Side-chain swaps in a nanobody modelled against a halobacterial MobA-like protein

The starting design was a 122-residue nanobody, modelled with its CDR3 lying across a helix and neighbouring strands of the target, a MobA-like NTP transferase domain-containing protein from Halobacteria. All structures and outcomes described here are predictions from a structural model, and none has been checked by experiment.

Target sequence: MCGGRGTRLDTEKEKPLYPVAGRPMVDFVLDALDASRVDSVTAAVTPATPDTAAHLDAHPADVDLLETPGAGYVADLGVALDAVDSPVLTVAADLPLLDAIAVDRVLALSVTDSVQVCVPAALKRRLGASADTTYERDGRELAPTGVNVVADADTETMHLSYDARYAVNVNRRTDAALAEALL

Starting nanobody sequence: QVQLVESGGGLVQAGGSLRLSCAASGRLNDDSSMGWFRQAPGKERDIVAAILGDDGILYYADSVKGRFTISRDNAKNTVYLQMNSLKPEDTAVYYCNANWLSADNGMFKRSWGQGTQVTVSS

Modelled complex:
């Protein structure tokens, strides 16, 4: 999902193109997906991310581009899901620590359920990562990672992980510095 | 969960009009989307029209632009499809769709209605 403008990063760059260790952060996610067991990669781009679309079109990985309306996460994901076969692994473009092993672990969880990968908010805070969105579940504060499986069935599974590869979403410059330190 | 109930389908002559309704039961967040899809016999389900997000951005398939109008009544949690100048090619089962984030865990959710038949005779 490649729709962000990066306003919290104090940059005029599109969020997926924000550099981490001198590379656009979307490229780390693409490398992880390309080296994983996924069959194909589709990048959802919006009218707000034309430079990201051009970057992805030139990228050596085999990535299909899909234009989405730029109407927010829910609407854009809905359009993307209509264009691809279910189940679908959905990944935020702001996870530069993600790798193929972490992707394949999620793919092994279930083929019938929708899956949300969460980490403890405490893990994010101990790492020094931002934790802007959290939910309480069974007395625990959990942060969604932006790594999900969307399936057709109504059944869902929350997968709790303590793995830092899911825990650093780059929303602020301090998150980018953290990701660089952990790469 | 959110249940979706379509109504307003039927048989109409070419050039006629129908108005479809889809009532949602359950919780929808402000940034939800609702829309209409259709599936003709032996064809894949295709998007017809949608109201996207809190800002109410409207989407129409090219084949229905200028003939169909989507609208929403937030107080009734209902979306409508006004179908004018109907053609035999519009014959299909029309499905309502909703997408939202669960308030409990932020998980992406979607729901489909059971469908309503629209038949346009020549």
């Amino acid at each position: 999902m490649c729709g962000g403008r990066g306003t919290r990063l104090d940059t005029e760059k599109e969020k997926p193109l924000y550099p981490v260790a001198g590379r656009p952060m979307v490229d780390f996610v693409l490398d992880a997906l390309d080296a994983s067991r996924v069959d194909s990669v589709t990048a959802a781009v919006t009218p707000a991310t034309p430079d990201t679309a051009a970057h992805l079109d030139a990228h050596p990985a085999d990535v299909d581009l899909l234009e989405t309306p730029g109407a927010g996460y829910v609407a854009d994901l809905g359009v993307a899901l209509d264009a691809v076969d279910s189940p679908v692994l959905t990944v935020a473009a702001d996870l530069p620590l993600l790798d193929a092993i972490a992707v394949d672990r999620v793919l092994a969880l279930s083929v019938t359920d929708s899956v949300q990968v969460c980490v403890p908010a405490a893990l994010k805070r101990r790492l020094g990562a931002s934790a802007d969105t959290t939910y309480e579940r069974d007395g625990r504060e959990l942060a969604p990672t932006g790594v999900n499986v969307v399936a057709d069935a109504d059944t869902e599974t929350m997968h709790l992980s303590y793995d830092a590869r899911y825990a650093v979403n780059v929303n602020r410059r301090t998150d980018a510095a953290l990701a660089e330190a952990l790469l | 969960q959110v249940q979706l109930v379509e109504s307003g389908g039927g048989l109409v002559q070419a050039g006629g009009s129908l108005r479809l309704s889809c009532a949602a039961s359950g919780r929808l967040n402000d940034d939800s989307s609702m829309g209409w899809f259709r599936q003709a016999p032996g064809k894949e389900r295709d998007i017809v029209a949608a109201i996207l997000g809190d800002d109410g951005i409207l989407y129409y398939a090219d084949s229905v632009k200028g003939r169909f109008t989507i609208s929403r009544d937030n107080a009734k949690n209902t979306v409508y499809l006004q179908m004018n100048s109907l053609k035999p090619e519009d014959t299909a089962v029309y499905y309502c769709n909703a997408n939202w984030l669960s308030a409990d865990n932020g998980m992406f959710k979607r729901s489909w209605g059971q469908g309503t038949q629209v038949t346009v005779s020549s």

Residues are numbered sequentially along each chain, not by an antibody scheme. In CDR3, L101 rested on target Y73 and V74, and F108 on target V74, L77 and L81. M107 lay against target S114, V115, Q116 and E156, while N105 made a backbone hydrogen bond to target Q116. K109 and R110 formed salt bridges with target E156 and D82, respectively, and R110 also leaned on target L81. Framework F37 met target D82, and CDR2 residues L52 and I57 covered the patch around target A71. Each step applied several swaps to the nanobody and was compared with the incumbent, the best design up to that point.

Step 1 combined N29P, N99D and K109R, and predicted binding improved. R109 kept the salt bridge to target E156, D99 grazed target V74 and G78 as the asparagine had, and position 29 stayed out of contact. Nearby, F108 gained contact with target G78, and R110 traded its packing on target L81 for a hydrogen bond to the G78 backbone. CDR3 may have settled more closely on the helix, although no single swap could be credited. This design became the incumbent.

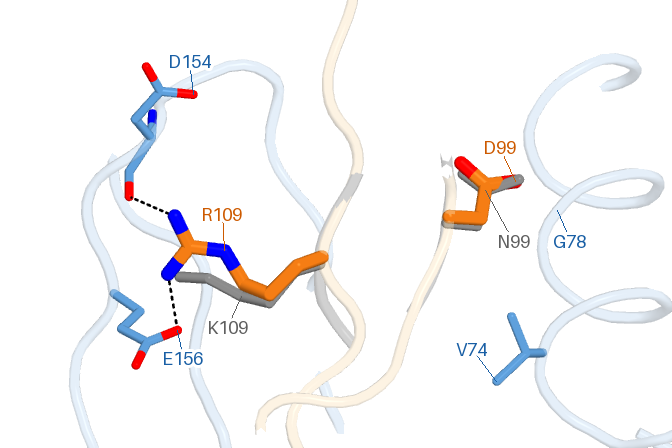
K109R and N99D near target V74, G78, D154 and E156, with old side chains in gray, new ones in orange and target residues in blue. Here and below, any dashes link polar atoms that lie close in one sampled model; the discussion ignores those that don't recur across predictions.

Step 2 introduced S33Q, D99Y, G106E and R110E, and the variant ranked far worse, with no reliable placement on the target. R110 had bonded to target D82 and the G78 backbone, so a glutamate there would probably face a like charge. The other three swaps enlarged residues that had made only slight contact, and crowding may have contributed.

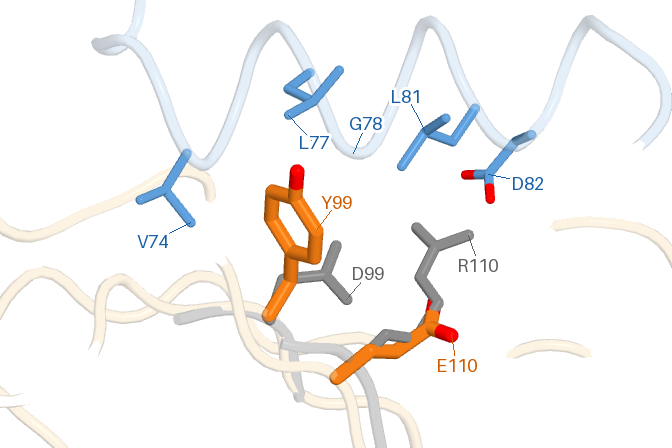
R110E and D99Y, with the variant laid onto the earlier design's pose, beside target V74, L77, G78, L81 and D82.

In step 3, D31E, D104I, N105R and R109Y had a strongly negative predicted effect. The model could not position this variant with confidence. N105 had hydrogen-bonded to target Q116 and E156, and R109 had paired with E156, a salt bridge that tyrosine cannot make. Disruption there seemed a likelier cause than the swaps at the lightly engaged positions 31 and 104.

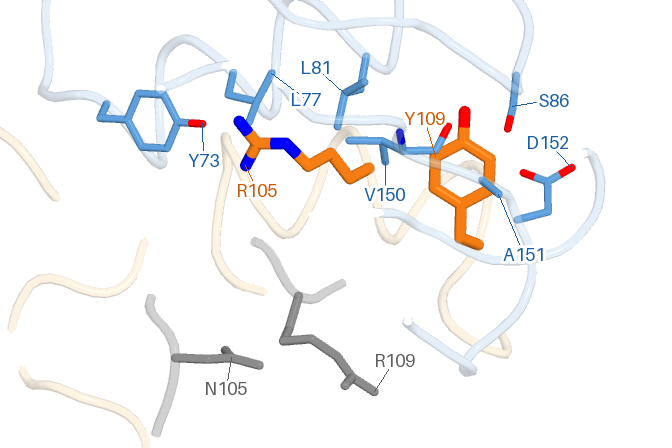
N105R and R109Y, superposed on the earlier design's pose, with target Y73, L77, L81, S86, V150, A151 and D152.

With L52F, L101W and G106F in step 4, the modelled interaction got weaker. F52 added target V79 to the leucine's contacts with P69 and A75, and F106 reached target T133 and Y135, with N105 also meeting Y135. W101, however, kept target Y73 and lost V74. The extra aromatic surface may not have made up for a poorer fit at the start of the helix.

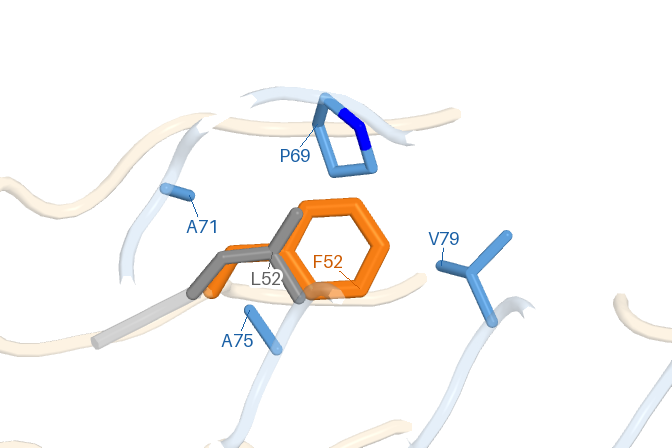
L52F beside target P69, A71, A75 and V79.

Step 5 paired D55E with I57L in CDR2, and the design ranked better. Neither acid at position 55 had a steady partner, and L57 only brushed target P69 and A71, whereas the isoleucine had packed on A71. These contacts did not explain the gain. Both swaps were carried forward.

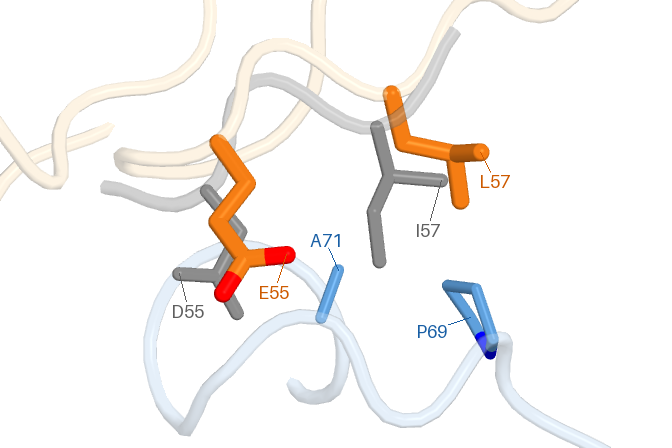
I57L and D55E near target P69 and A71.

The swaps of step 6, G106L, F108D and R109Q, were predicted to destabilize the complex severely, and no dependable pose emerged. F108 had filled a nonpolar patch formed by target V74, L77, G78 and L81, where burying an aspartate would be costly. Glutamine also lacked the charge with which R109, then hydrogen-bonded to the target D154 backbone, had paired with E156.

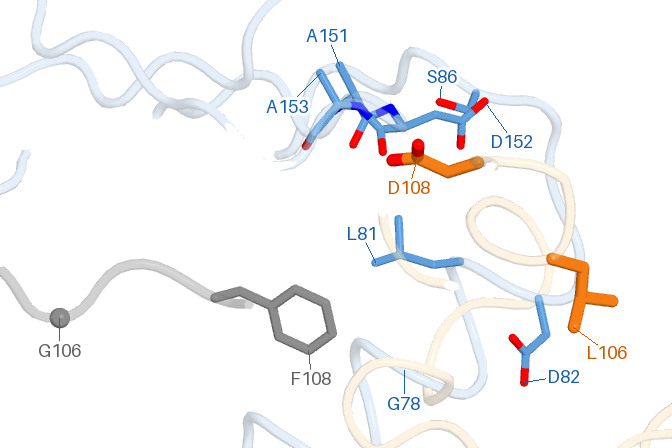
F108D and G106L, overlaid on the earlier design's pose, with target G78, L81, D82, S86, A151, D152 and A153.

Step 7 combined the reversion L57I with L101F, and predicted binding was greatly reduced. I57 barely reached target A71, and F101 held target Y73 but not V74. Losses extended elsewhere: L52 came off target A75, M107 off target S114, and N105 lost its hydrogen bond to target E156. The ring may have nudged the binder out of position, though the reversion could share responsibility.

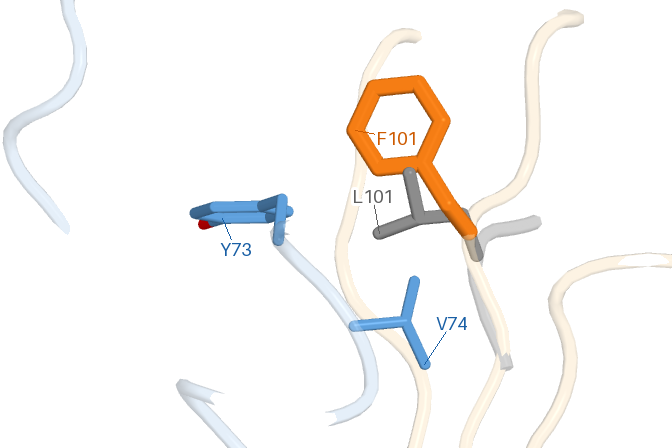
L101F against target Y73 and V74.

L52W, L57Y and F108V, made in step 8, ranked far below the incumbent and left the binding pose uncertain. Valine was probably too short to span the helix patch that F108 had covered, while two large rings in CDR2 may have been hard to accommodate near target P69.

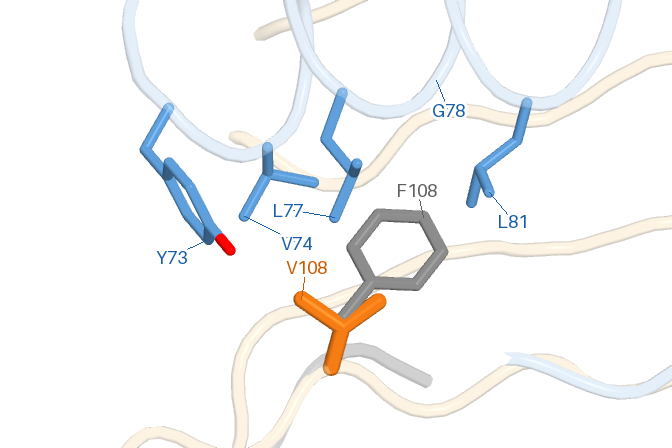
F108V beside target Y73, V74, L77, G78 and L81.

For step 9, comprising S32N, L52Y, D99N and N105Y, the predicted effect was negative. Y52 gained target V79, and positions 32 and 99 remained marginal. Y105 kept the backbone bond to target Q116, packed on target Y135 and R137, and hydrogen-bonded to R137, but gave up the bond to E156. R110 also released the target G78 backbone. The lost polar contacts may have outweighed the new ones.

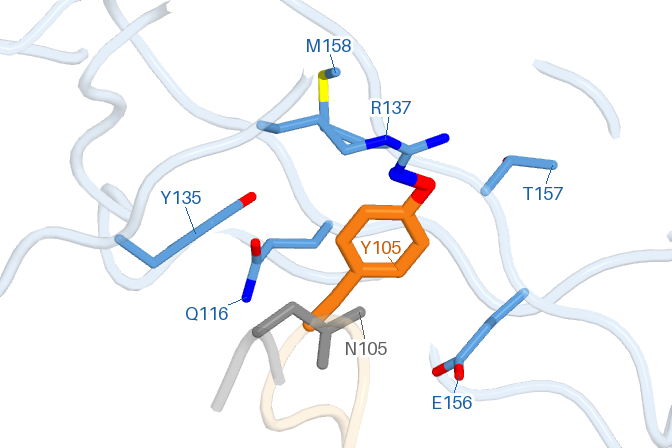
N105Y among target Q116, Y135, R137, E156, T157 and M158.

Step 10 made G53E and D99K, and the modelled interaction became much weaker. Both residues had scarcely touched the target before. E53 now packed on target A71, G72, V74 and A75 and hydrogen-bonded to the backbone of Y73, V74 and A75, while K99 lay on target G78 and paired with D82. R110 left the G78 backbone and gained bonds to target S86 and D152. The cost of burying new charges, or of displacing R110, may have exceeded the value of these contacts.

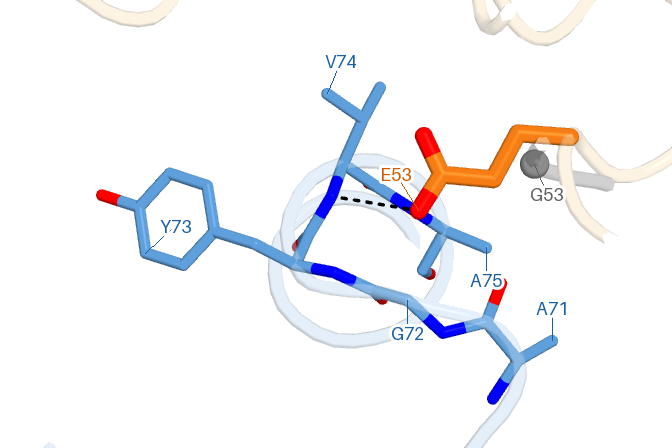
G53E beside target A71, G72, Y73, V74 and A75.

In step 11, D30S, D54E, W100Y and A103G were predicted to stabilize the complex. Positions 30 and 54 remained away from the target, Y100 skimmed target V74 like the tryptophan before it, and G103 lost a faint contact with target Y135. Meanwhile L57 settled on target P69 and N105 on target Y135, as L52 eased off target A75. Any benefit was probably indirect, perhaps through loop shape. All four swaps entered the incumbent.

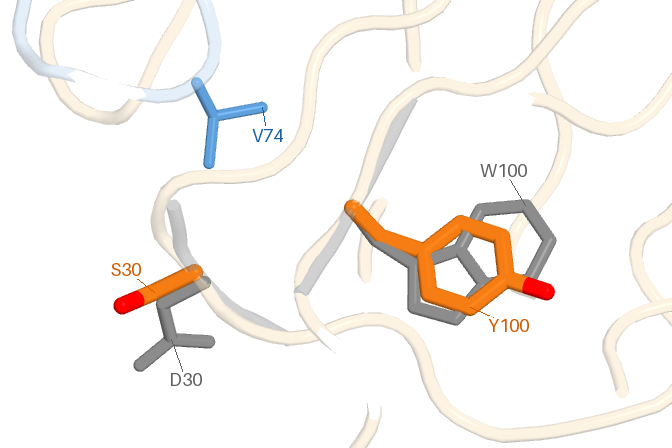
W100Y and D30S, shown with target V74.

Step 12 brought D99N, R109H and R110A, and predicted binding fell sharply, with no trustworthy pose. Alanine and a mostly neutral histidine could hardly replace the arginines that had paired with target D82 and E156, so the loss of both salt bridges was a plausible cause.

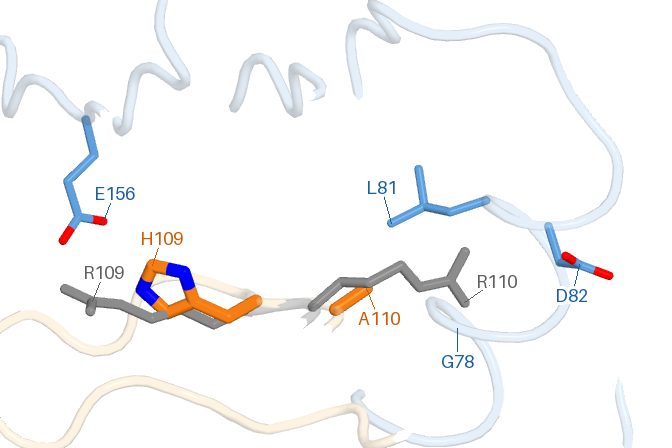
R110A and R109H near target G78, L81, D82 and E156.

After D31F, M107N and R110H in step 13, the design ranked far worse and could not be placed reliably. Asparagine was shorter and more polar than the methionine that had stretched across target S114, V115, Q116 and E156. Histidine was unlikely to reproduce the bonds of R110 to target G78 and D82, so either swap could have accounted for the result.

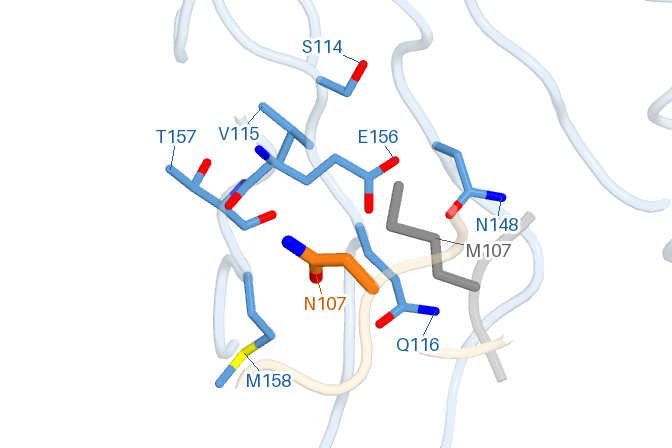
M107N with target S114, V115, Q116, N148, E156, T157 and M158.

S32L and L52G, in step 14, greatly weakened the modelled interaction. L32 lost the serine's slight contact with target V74. L52 had by then only brushed target P69, A71, A75 and V79, and glycine retained just A71 and A75. L57 also lifted off target P69, suggesting that L52 had helped support its CDR2 neighbour.

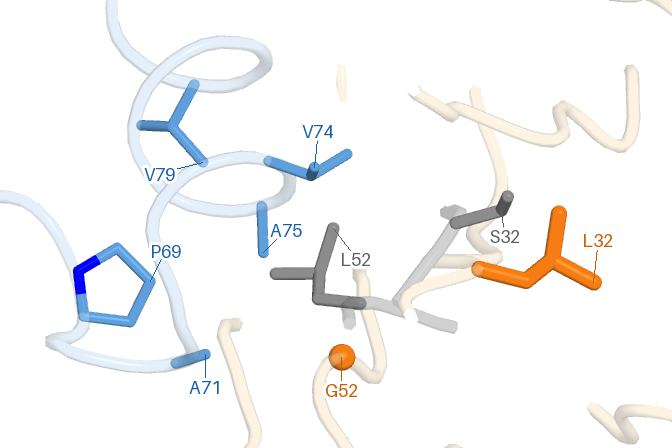
L52G and S32L near target P69, A71, V74, A75 and V79.

Step 15 introduced S33L, D104L and F108L, with a large negative predicted effect. Positions 33 and 104 stayed peripheral. L108 kept target V74 and L77 but no longer covered G78 or L81, and R110 moved onto L81, losing its bond to the G78 backbone. R109 packed against target E156. Leucine appeared too small for the patch, despite being nonpolar.

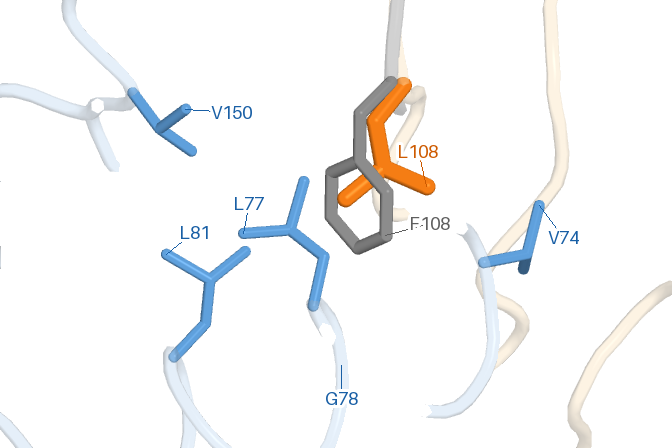
F108L against target V74, L77, G78, L81 and V150.

In step 16, D31A and L101F substantially reduced predicted binding. A31 still grazed target V74, and F101 this time retained both target Y73 and V74. The only contact lost was the hydrogen bond from R110 to the target G78 backbone, so the size of the drop was not well explained.

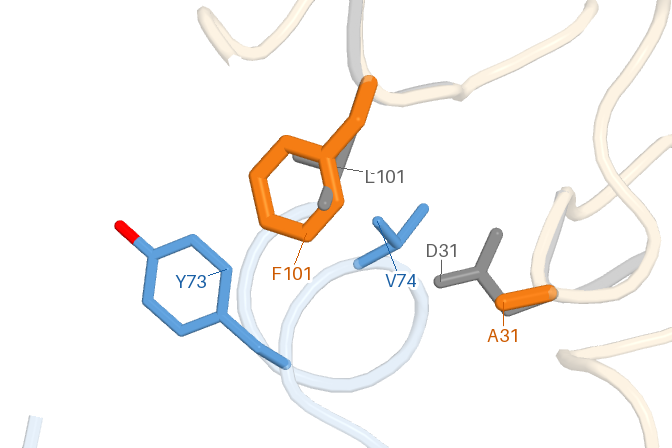
L101F and D31A beside target Y73 and V74.

The best design overall was that of step 11, which ranked far better than the start and had a confidently modelled interface. It carried N29P, D30S, D54E, D55E, I57L, N99D, W100Y, A103G and K109R.

Final nanobody sequence: QVQLVESGGGLVQAGGSLRLSCAASGRLPSDSSMGWFRQAPGKERDIVAAILGEEGLLYYADSVKGRFTISRDNAKNTVYLQMNSLKPEDTAVYYCNADYLSGDNGMFRRSWGQGTQVTVSS

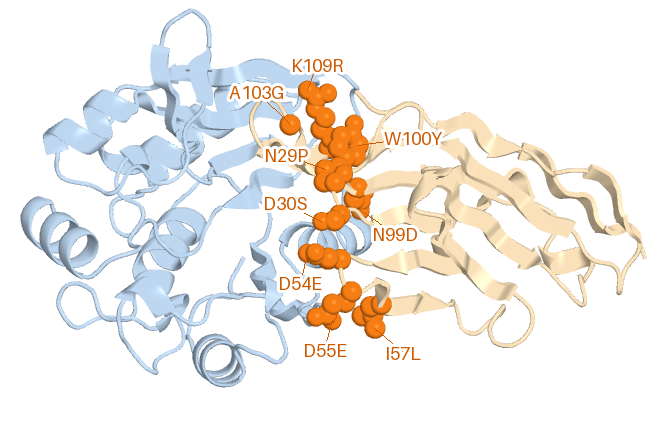
The final complex, with the target in pale blue, the binder in pale orange and side chains that differ from the start as orange spheres.

Although no swap was tested alone, the predictions favored a consistent CDR3 arrangement. It placed leucine at 101 on target Y73 and V74, phenylalanine at 108 across target V74, L77, G78 and L81, and methionine at 107 along target S114 to Q116. Asparagine at 105 supplied hydrogen bonds to target Q116 and E156, and arginines at 109 and 110 paired with target E156 and D82. Every variant that retained a pose but lost the R110 bond to the target G78 backbone ranked lower. Outside CDR3, the favored design kept F37 against target D82 and leucines at 52 and 57 near target P69.

The predictions disfavored combinations that removed either positive charge, shrank 107 or 108, put a ring at 101, or replaced L52 with a ring or glycine. Bulkier residues that added contacts did not raise the ranking. The gains came in steps that preserved the chemistry of the main contacts and altered residues at or beyond the edge of the interface.